Redesigning a minibinder for a Paenibacillus activator domain protein

The target is a bacterial transcriptional activator domain-containing protein from Paenibacillus sp. PCH8.

Target sequence: MEEISKVYLEECQPEQAEVIIKEALQLLDQQDEGMLRAKLYRLLGIVFHEKNNRNEGYYFLRMSHDLLKRIYANREANISHQLLLLSLQDRKMNYEDYKSFIK

Starting binder: MISKKKFRKIARKVIPKSIKSLRELLKLMRAPEKSGKKPKFSKDQKEAMQKVSDNMDDAIEKLLKA

Here is the predicted structure of the unmutated complex.
């Protein structure tokens, strides 16, 4: 029973995820500027990376990291940073982009 | 040098869990919005949002260590 629903979720996750995350970001707009928004950016970055939209994936992972640093959430910023490093290794991004990110 | 496989592994674990939790959260958020004046998150709704976030982070941290 539940196994059938699980299969459908795995097959459609990235495109459905993008829609759902964007809707959640819209609803959060005025209420929660910090932690959850940054984590939704993180998730959106992961989703775009899976859709082969790696430049946008990098962008949202960077937004997540930058926001978490601004609110002094260093533990959470490190999670987004580690994902960004993995994304950079996957794409062989320019060293200058990397340096500017970690400052 | 297998960071591409590791990133994909993280995504395959995290996205399904996060989507499931986000759908539940969105159902709670939409219901009050329809009748209310401003979108006001109850303490329970904020806790549900935090729980979604925490579940996502736990999965990512475990996979990053692996």
């Amino acid at each position: 029973m539940e196994e059938i629903s699980k299969v459908y979720l795995e097959e459609c996750q990235p495109e459905q995820a993008e829609v759902i995350i964007k809707e959640a970001l819209q609803l959060l707009d005025q209420q929660d500027e910090g932690m959850l928004r940054a984590k939704l950016y993180r998730l959106l970055g992961i989703v775009f990376h899976e859709k082969n939209n790696r430049n946008e994936g990098y962008y949202f992972l960077r937004m997540s990291h930058d926001l978490l640093k601004r609110i002094y959430a260093n533990r959470e910023a490190n999670i987004s940073h580690q994902l960004l490093l993995l994304s950079l290794q996957d794409r062989k991004m320019n060293y200058e982009d990397y340096k500017s990110f970690i400052k | 040098m297998i960071s591409k496989k590791k990133f994909r592994k993280i995504a395959r674990k995290v996205i399904p869990k996060s989507i499931k939790s986000l759908r539940e959260l969105l159902k709670l958020m939409r219901a009050p919005e329809k009748s209310g004046k401003k979108p006001k998150f109850s303490k329970d709704q904020k806790e549900a949002m935090q729980k979604v976030s925490d579940n996502m982070d736990d999965a990512i941290e475990k996979l990053l260590k692996a």

All structures and binding effects here are computed predictions, not measurements.

The first design is Pro39→Val/Leu64→Phe. The binder's loop residue Pro39 grazes target Gln31, and Leu64, in its second helix, rests on target Gln82 and Leu86. Is this predicted to bind more tightly or loosely than the reference, our best design so far and initially the starting binder?

Result: Neither, so the reference stays. Phe64 adds target Leu83, but binder Ile60 loses that residue and binder Glu61 loses target Ile79, perhaps an even trade.

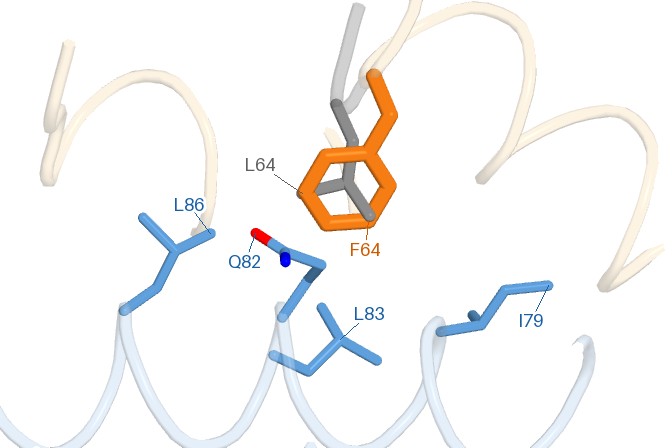
Leu64→Phe beside target Ile79, Gln82, Leu83 and Leu86, with the old side chain gray, the new one orange and target residues blue. Each close-up shows one of several predicted models, with close polar atoms joined by dashes; some don't hold up in repeat predictions, and the text doesn't count them.

Arg30, in the binder's first helix, forms a salt bridge with target Glu23. Does Arg30→Asn gain or lose predicted affinity?

Result: Neither, and it is not kept. Asn30 only brushes target Glu23 and Leu27, suggesting the bridge contributes little.

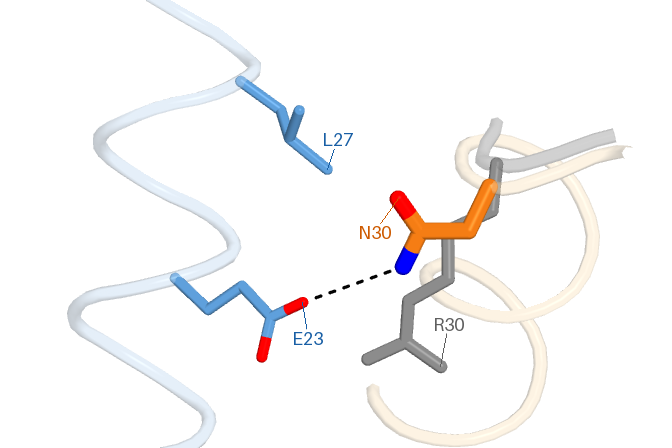
Arg30→Asn with target Glu23 and Leu27.

Ser3, early in the first helix, hydrogen-bonds to target Gln89. How does Ser3→Thr stack up against the reference on predicted binding?

Result: Roughly level, so Ser3 stays. Threonine, with its extra methyl, leans on target Leu86 and Gln89, which may offset the lost hydrogen bond.

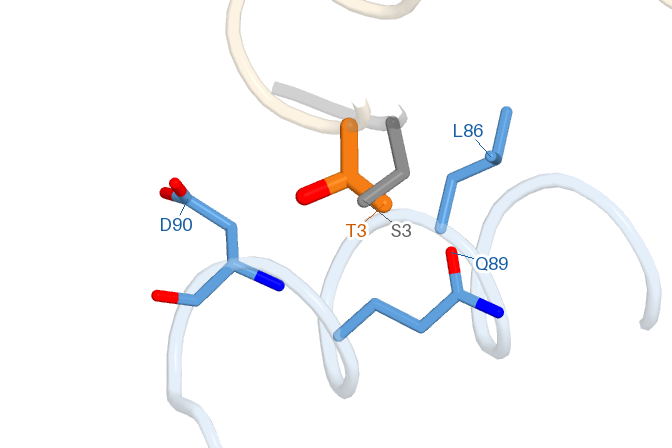
Ser3→Thr with target Leu86, Gln89 and Asp90.

The binder's loop residue Glu33 has no stable target contact, while Met56 in the second helix lies against target Leu43. Weaker or stronger in the prediction: Glu33→Lys/Met56→Asn?

Result: Stronger, and this becomes the reference. Lys33 finds no partner, Asn56 only skims Leu43, and binder Asp58 gains a salt bridge to target Arg75. The added positive charge might suit nearby acidic target residues, but neither change can be credited alone.

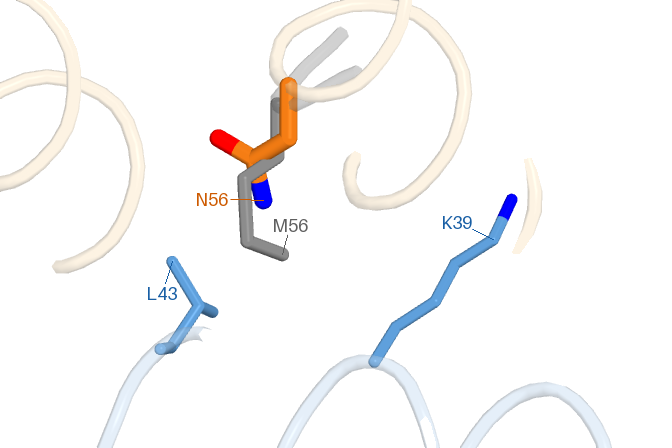
Met56→Asn with target Lys39 and Leu43.

Phe7, in the first helix, nestles among target Ile46, His49, Leu61, Leu83, Leu86 and Ser87, and binder Leu64 now meets just target Gln82. True or false: Phe7→Asp/Leu64→Val is predicted to outperform the reference.

Result: False. It falls far behind, yields no reliable bound structure and is dropped. Putting a carboxylate in the ring's largely hydrophobic pocket is the likelier cause, though two things change at once.

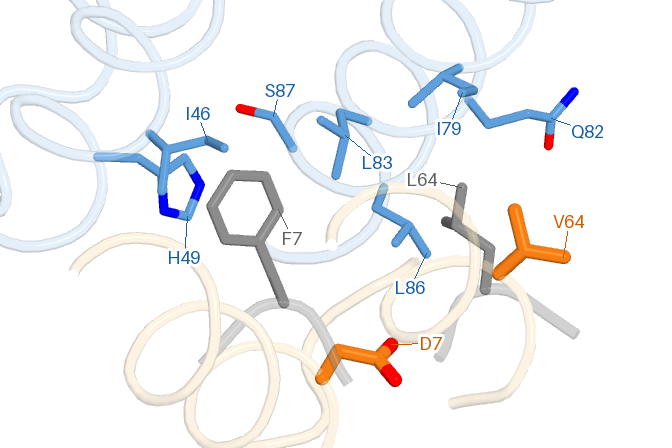
Phe7→Asp/Leu64→Val laid onto the earlier pose, with target Ile46, His49, Ile79, Gln82, Leu83, Leu86 and Ser87.

Also in the first helix, Ala11 touches target Glu50 and Leu25 grazes target Leu36. Is Ala11→Gly/Leu25→Glu expected to improve, impair or maintain binding?

Result: It likely impairs binding severely and is discarded, with no convincing placement on the target. Glycine could loosen the helix, and glutamate could disturb nonpolar packing; either or both may be responsible.

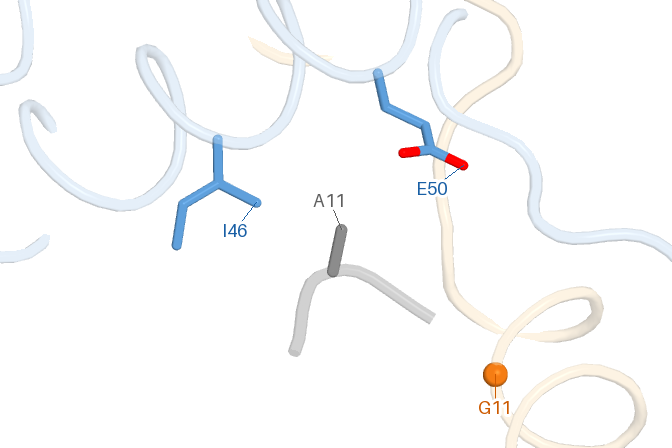
Ala11→Gly laid onto the earlier pose, with target Ile46 and Glu50.

Asp58, in the second helix, holds the recently gained salt bridge to target Arg75. Is Asp58→Glu predicted to bind more tightly or more loosely?

Result: Neither, so Asp58 remains. The longer glutamate hardly reaches Arg75, which suggests this bridge is dispensable.

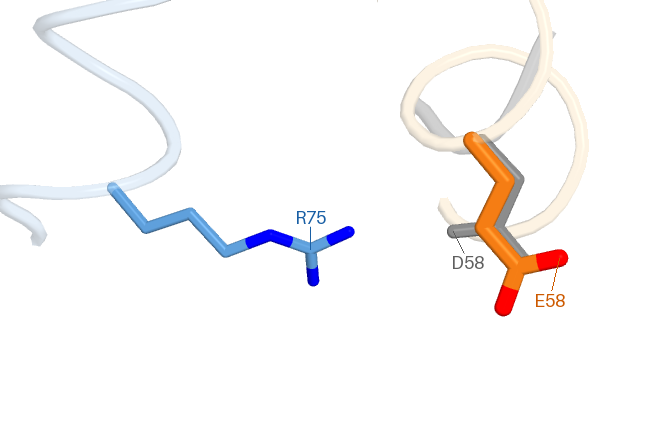
Asp58→Glu with target Arg75.

Val14, in the first helix, makes only glancing contact with target Leu43. Does Val14→Lys lose or gain predicted affinity?

Result: It loses a great deal and is rejected, with no dependable complex. So faint a contact hardly explains this; valine may fill a snug nonpolar space that supports the binder's shape.

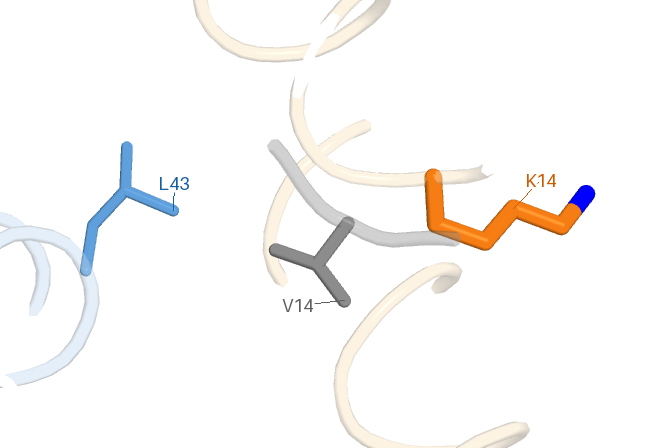
Val14→Lys with target Leu43.

Along the first helix, Ser18 meets target Leu43, Ile19 meets Ala17, and Leu22 meets Ile20 and Leu40; in the second, Leu64 meets target Gln82. How does Ser18→Ala/Ile19→Lys/Leu22→Tyr/Leu64→Ile compare with the reference on predicted binding?

Result: Far behind, with no trustworthy pose, and it is set aside. A charge at 19 and a bulky ring at 22 plausibly disrupt this close hydrophobic fit, but the four effects cannot be separated.

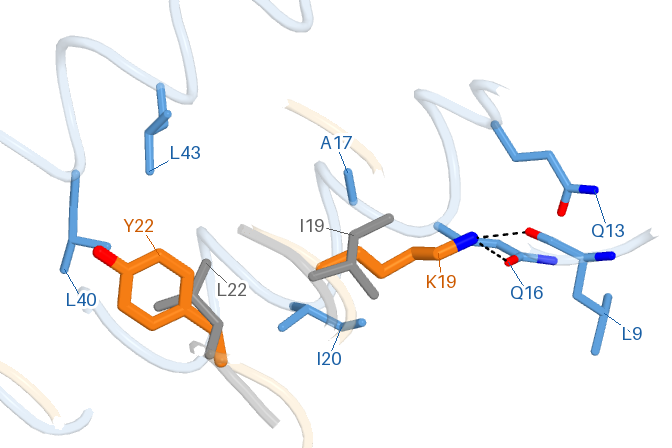
Ile19→Lys and Leu22→Tyr with target Leu9, Gln13, Gln16, Ala17, Ile20, Leu40 and Leu43.

Next is Val14→Ala/Leu26→Val/Lys34→Glu/Leu64→Val. Binder Val14 skims target Leu43, first-helix Leu26 covers target Ile20, Glu23 and Ala24, loop residue Lys34 has no lasting contact, and Leu64 touches target Gln82. Is the predicted binding weaker or stronger?

Result: Much weaker, with no reliable arrangement, so the reference holds. Three nonpolar side chains shrink together, possibly leaving gaps, and the charge reversal may also matter.

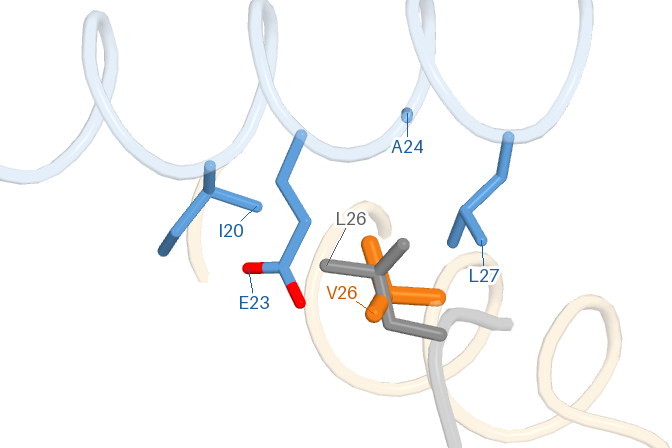
Leu26→Val with target Ile20, Glu23, Ala24 and Leu27.

In the first helix, Ile10 rests on target Leu83 and Ile19 on Ala17. The loop's Lys40 has no steady partner, while second-helix Glu61 pairs with target Arg75 and touches Ile79. True or false: Ile10→Glu/Ile19→Met/Lys40→Pro/Glu61→Arg should outperform the reference in the prediction.

Result: False. It underperforms badly, lacks a credible pose and is dropped. Suspects include Glu10 against a hydrophobic surface and Arg61 repelling target Arg75, though none is tested alone here.

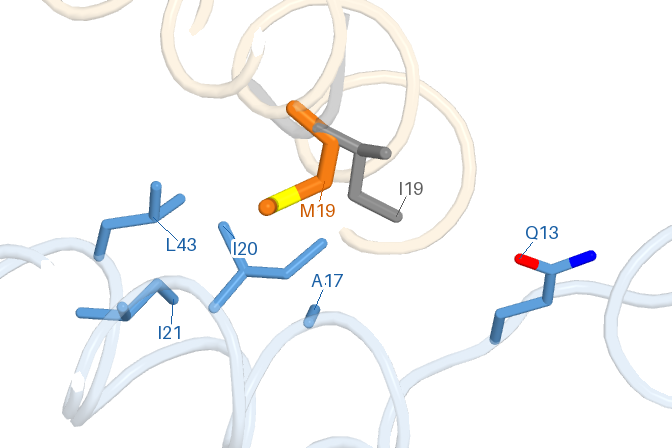
Ile19→Met with target Gln13, Ala17, Ile20, Ile21 and Leu43.

The binder's Lys40 sits in the loop without a consistent target contact. Is Lys40→Asn expected to improve, impair or maintain binding?

Result: It likely maintains binding and is not adopted. Asn40 just brushes target Leu27, probably too lightly to matter.

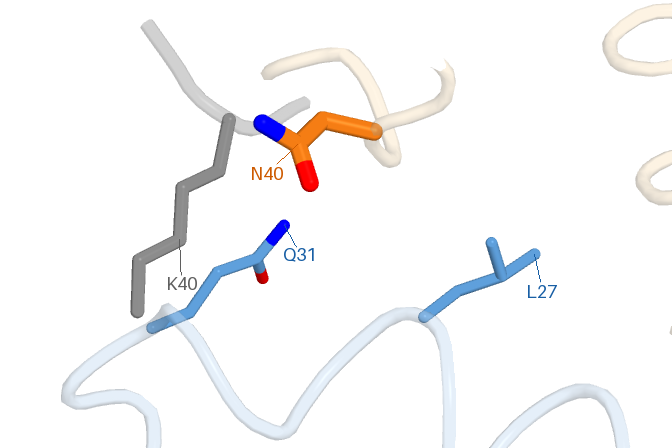
Lys40→Asn with target Leu27 and Gln31, the old binder laid onto the new pose.

The loop's Phe41 lies against target Leu28 and Glu33, and binder Leu64 against target Gln82. Is Phe41→Tyr/Leu64→Val a tighter or looser binder in the prediction?

Result: Neither, and the reference stands. Both new residues keep the old contacts. Val64 appears tolerable, which points to Phe7→Asp as the main problem in their earlier pairing.

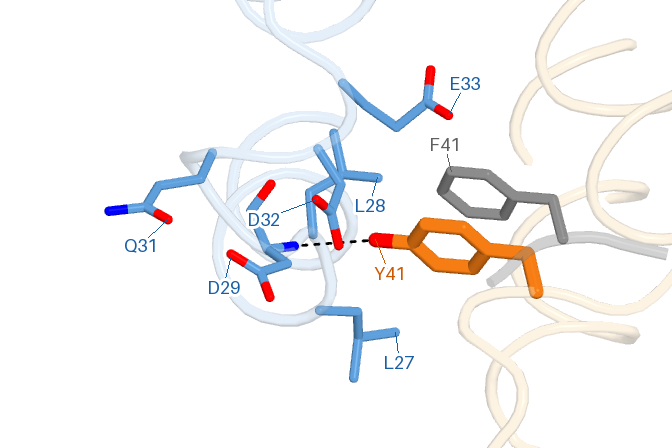
Phe41→Tyr with target Leu27, Leu28, Asp29, Gln31, Asp32 and Glu33.

Arg8, in the first helix, makes only slight contact with target Glu50. Does Arg8→Lys gain or lose predicted affinity?

Result: It gains, and becomes the reference. Lys8 forms a salt bridge with Glu50. Both side chains are positive, so the benefit probably comes from how lysine positions its charge.

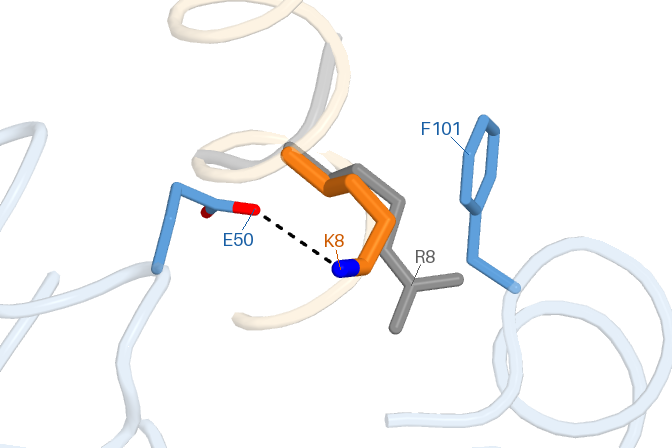
Arg8→Lys with target Glu50 and Phe101.

First-helix Ile19 now fits against target Ala17, Ile20 and Ile21. Where does Ile19→Met alone stand against the reference on predicted binding?

Result: Behind it, so Ile19 stays. Methionine trades target Ile21 for Gln16, and contacts shift elsewhere, including the loss of a salt bridge the reference makes between binder Lys40 and target Asp29. Compact, branched isoleucine seems to fit this nonpolar patch better than a long, flexible chain.

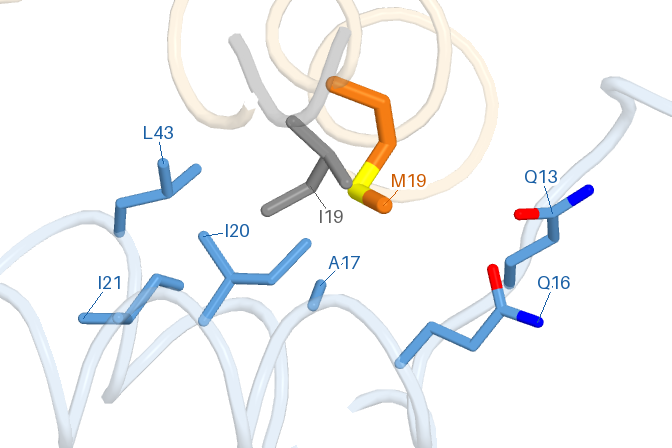
Ile19→Met with target Gln13, Gln16, Ala17, Ile20, Ile21 and Leu43.

Ala11, in the first helix, touches only target Glu50. Weaker or stronger, as modelled: the binder with Ala11→Tyr?

Result: Stronger, and it is the new reference. Tyr11 spreads across target Cys12, Pro14, Ile46, Val47 and Glu50 and hydrogen-bonds to the Cys12 backbone. Nearby, binder Ile10 shifts from target Leu83 to Ile46, and Ser3 gains a hydrogen bond to target Asp90. The ring likely fills space that alanine leaves empty.

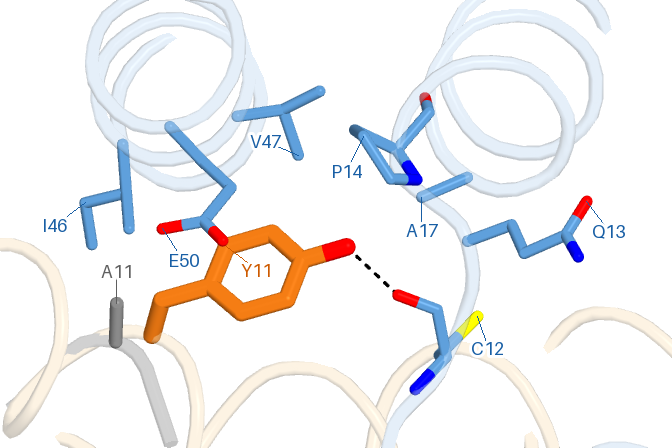
Ala11→Tyr with target Cys12, Gln13, Pro14, Ala17, Ile46, Val47 and Glu50.

In the first helix, Ile2 hydrogen-bonds through its backbone to target Asp90 and Met29 rests on target Leu27. Binder Lys27, in that helix, and Lys34, in the loop, have no stable contacts. True or false: Ile2→Pro/Lys27→Arg/Met29→Leu/Lys34→Ala is predicted to outperform the reference.

Result: True, and all four changes are carried forward. Leu29 only grazes target Leu27 and the other three hold no steady contact, so the interface does not explain the gain. Proline may favor the start of the helix, but no change is isolated.

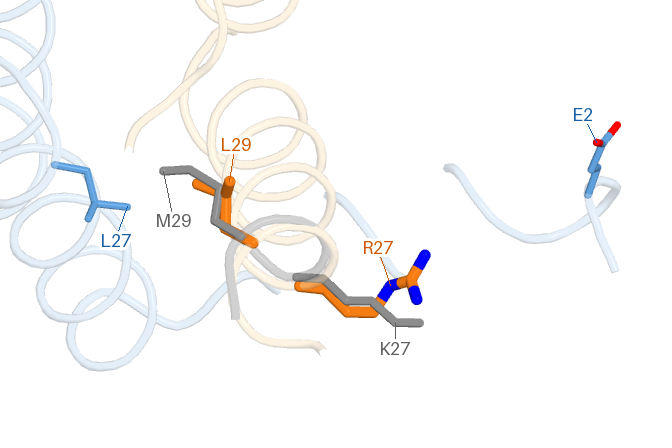
Met29→Leu and Lys27→Arg with target Glu2 and Leu27.

Lys17, in the first helix, has no regular target partner. Is Lys17→Glu expected to improve, impair or maintain binding?

Result: It likely maintains binding, so Lys17 stays. Glu17 also finds no partner, suggesting charge matters little here. Binder Met1 gains a backbone hydrogen bond to target Gln89, without evident benefit.

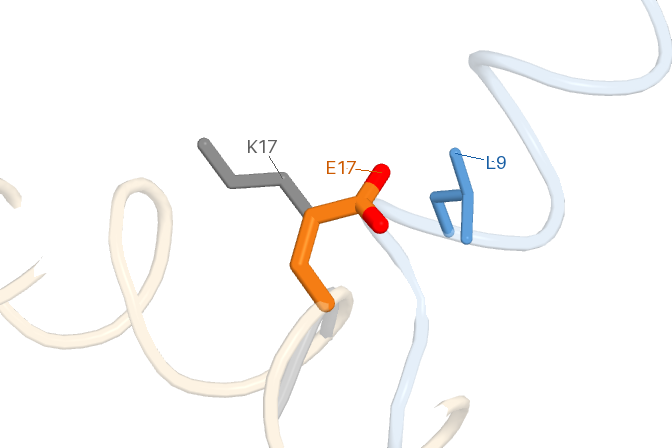
Lys17→Glu with target Leu9.

The best design overall carries Ile2→Pro/Arg8→Lys/Ala11→Tyr/Lys27→Arg/Met29→Leu/Glu33→Lys/Lys34→Ala/Met56→Asn. It is predicted to bind far better than the starting binder, with a confidently modelled interface.

Final binder: MPSKKKFKKIYRKVIPKSIKSLRELLRLLRAPKASGKKPKFSKDQKEAMQKVSDNNDDAIEKLLKA

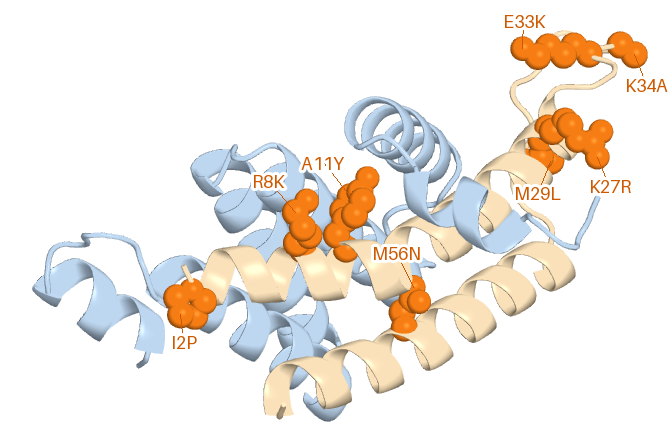
The final complex, with the target pale blue, the binder pale orange and side chains that differ from the start as orange spheres.

What does this target want? The predictions favor a largely hydrophobic face on the binder's first helix: an aromatic Phe7 beside target Leu83 and Leu86, a Tyr11 that covers target Ile46 and Val47 and reaches the Cys12 backbone, and a branched Ile19 against target Ala17, Ile20 and Ile21. They also favor keeping Val14, and the modelled interface supports nonpolar residues at binder positions 10, 15, 22, 26 and 60, though these are not tested singly.

Among charged contacts, the predictions favor binder Lys8 opposite target Glu50. Binder Asp57 pairs with target Lys39 and Arg42 but is never varied, while the bridges from Arg30 and Asp58 seem optional. Binder positions 3, 17, 40, 41 and 64 appear to have some latitude. The things to avoid are charge on the hydrophobic face, methionine at 19 and, more tentatively, glycine at 11 or shrinking several nonpolar side chains at once.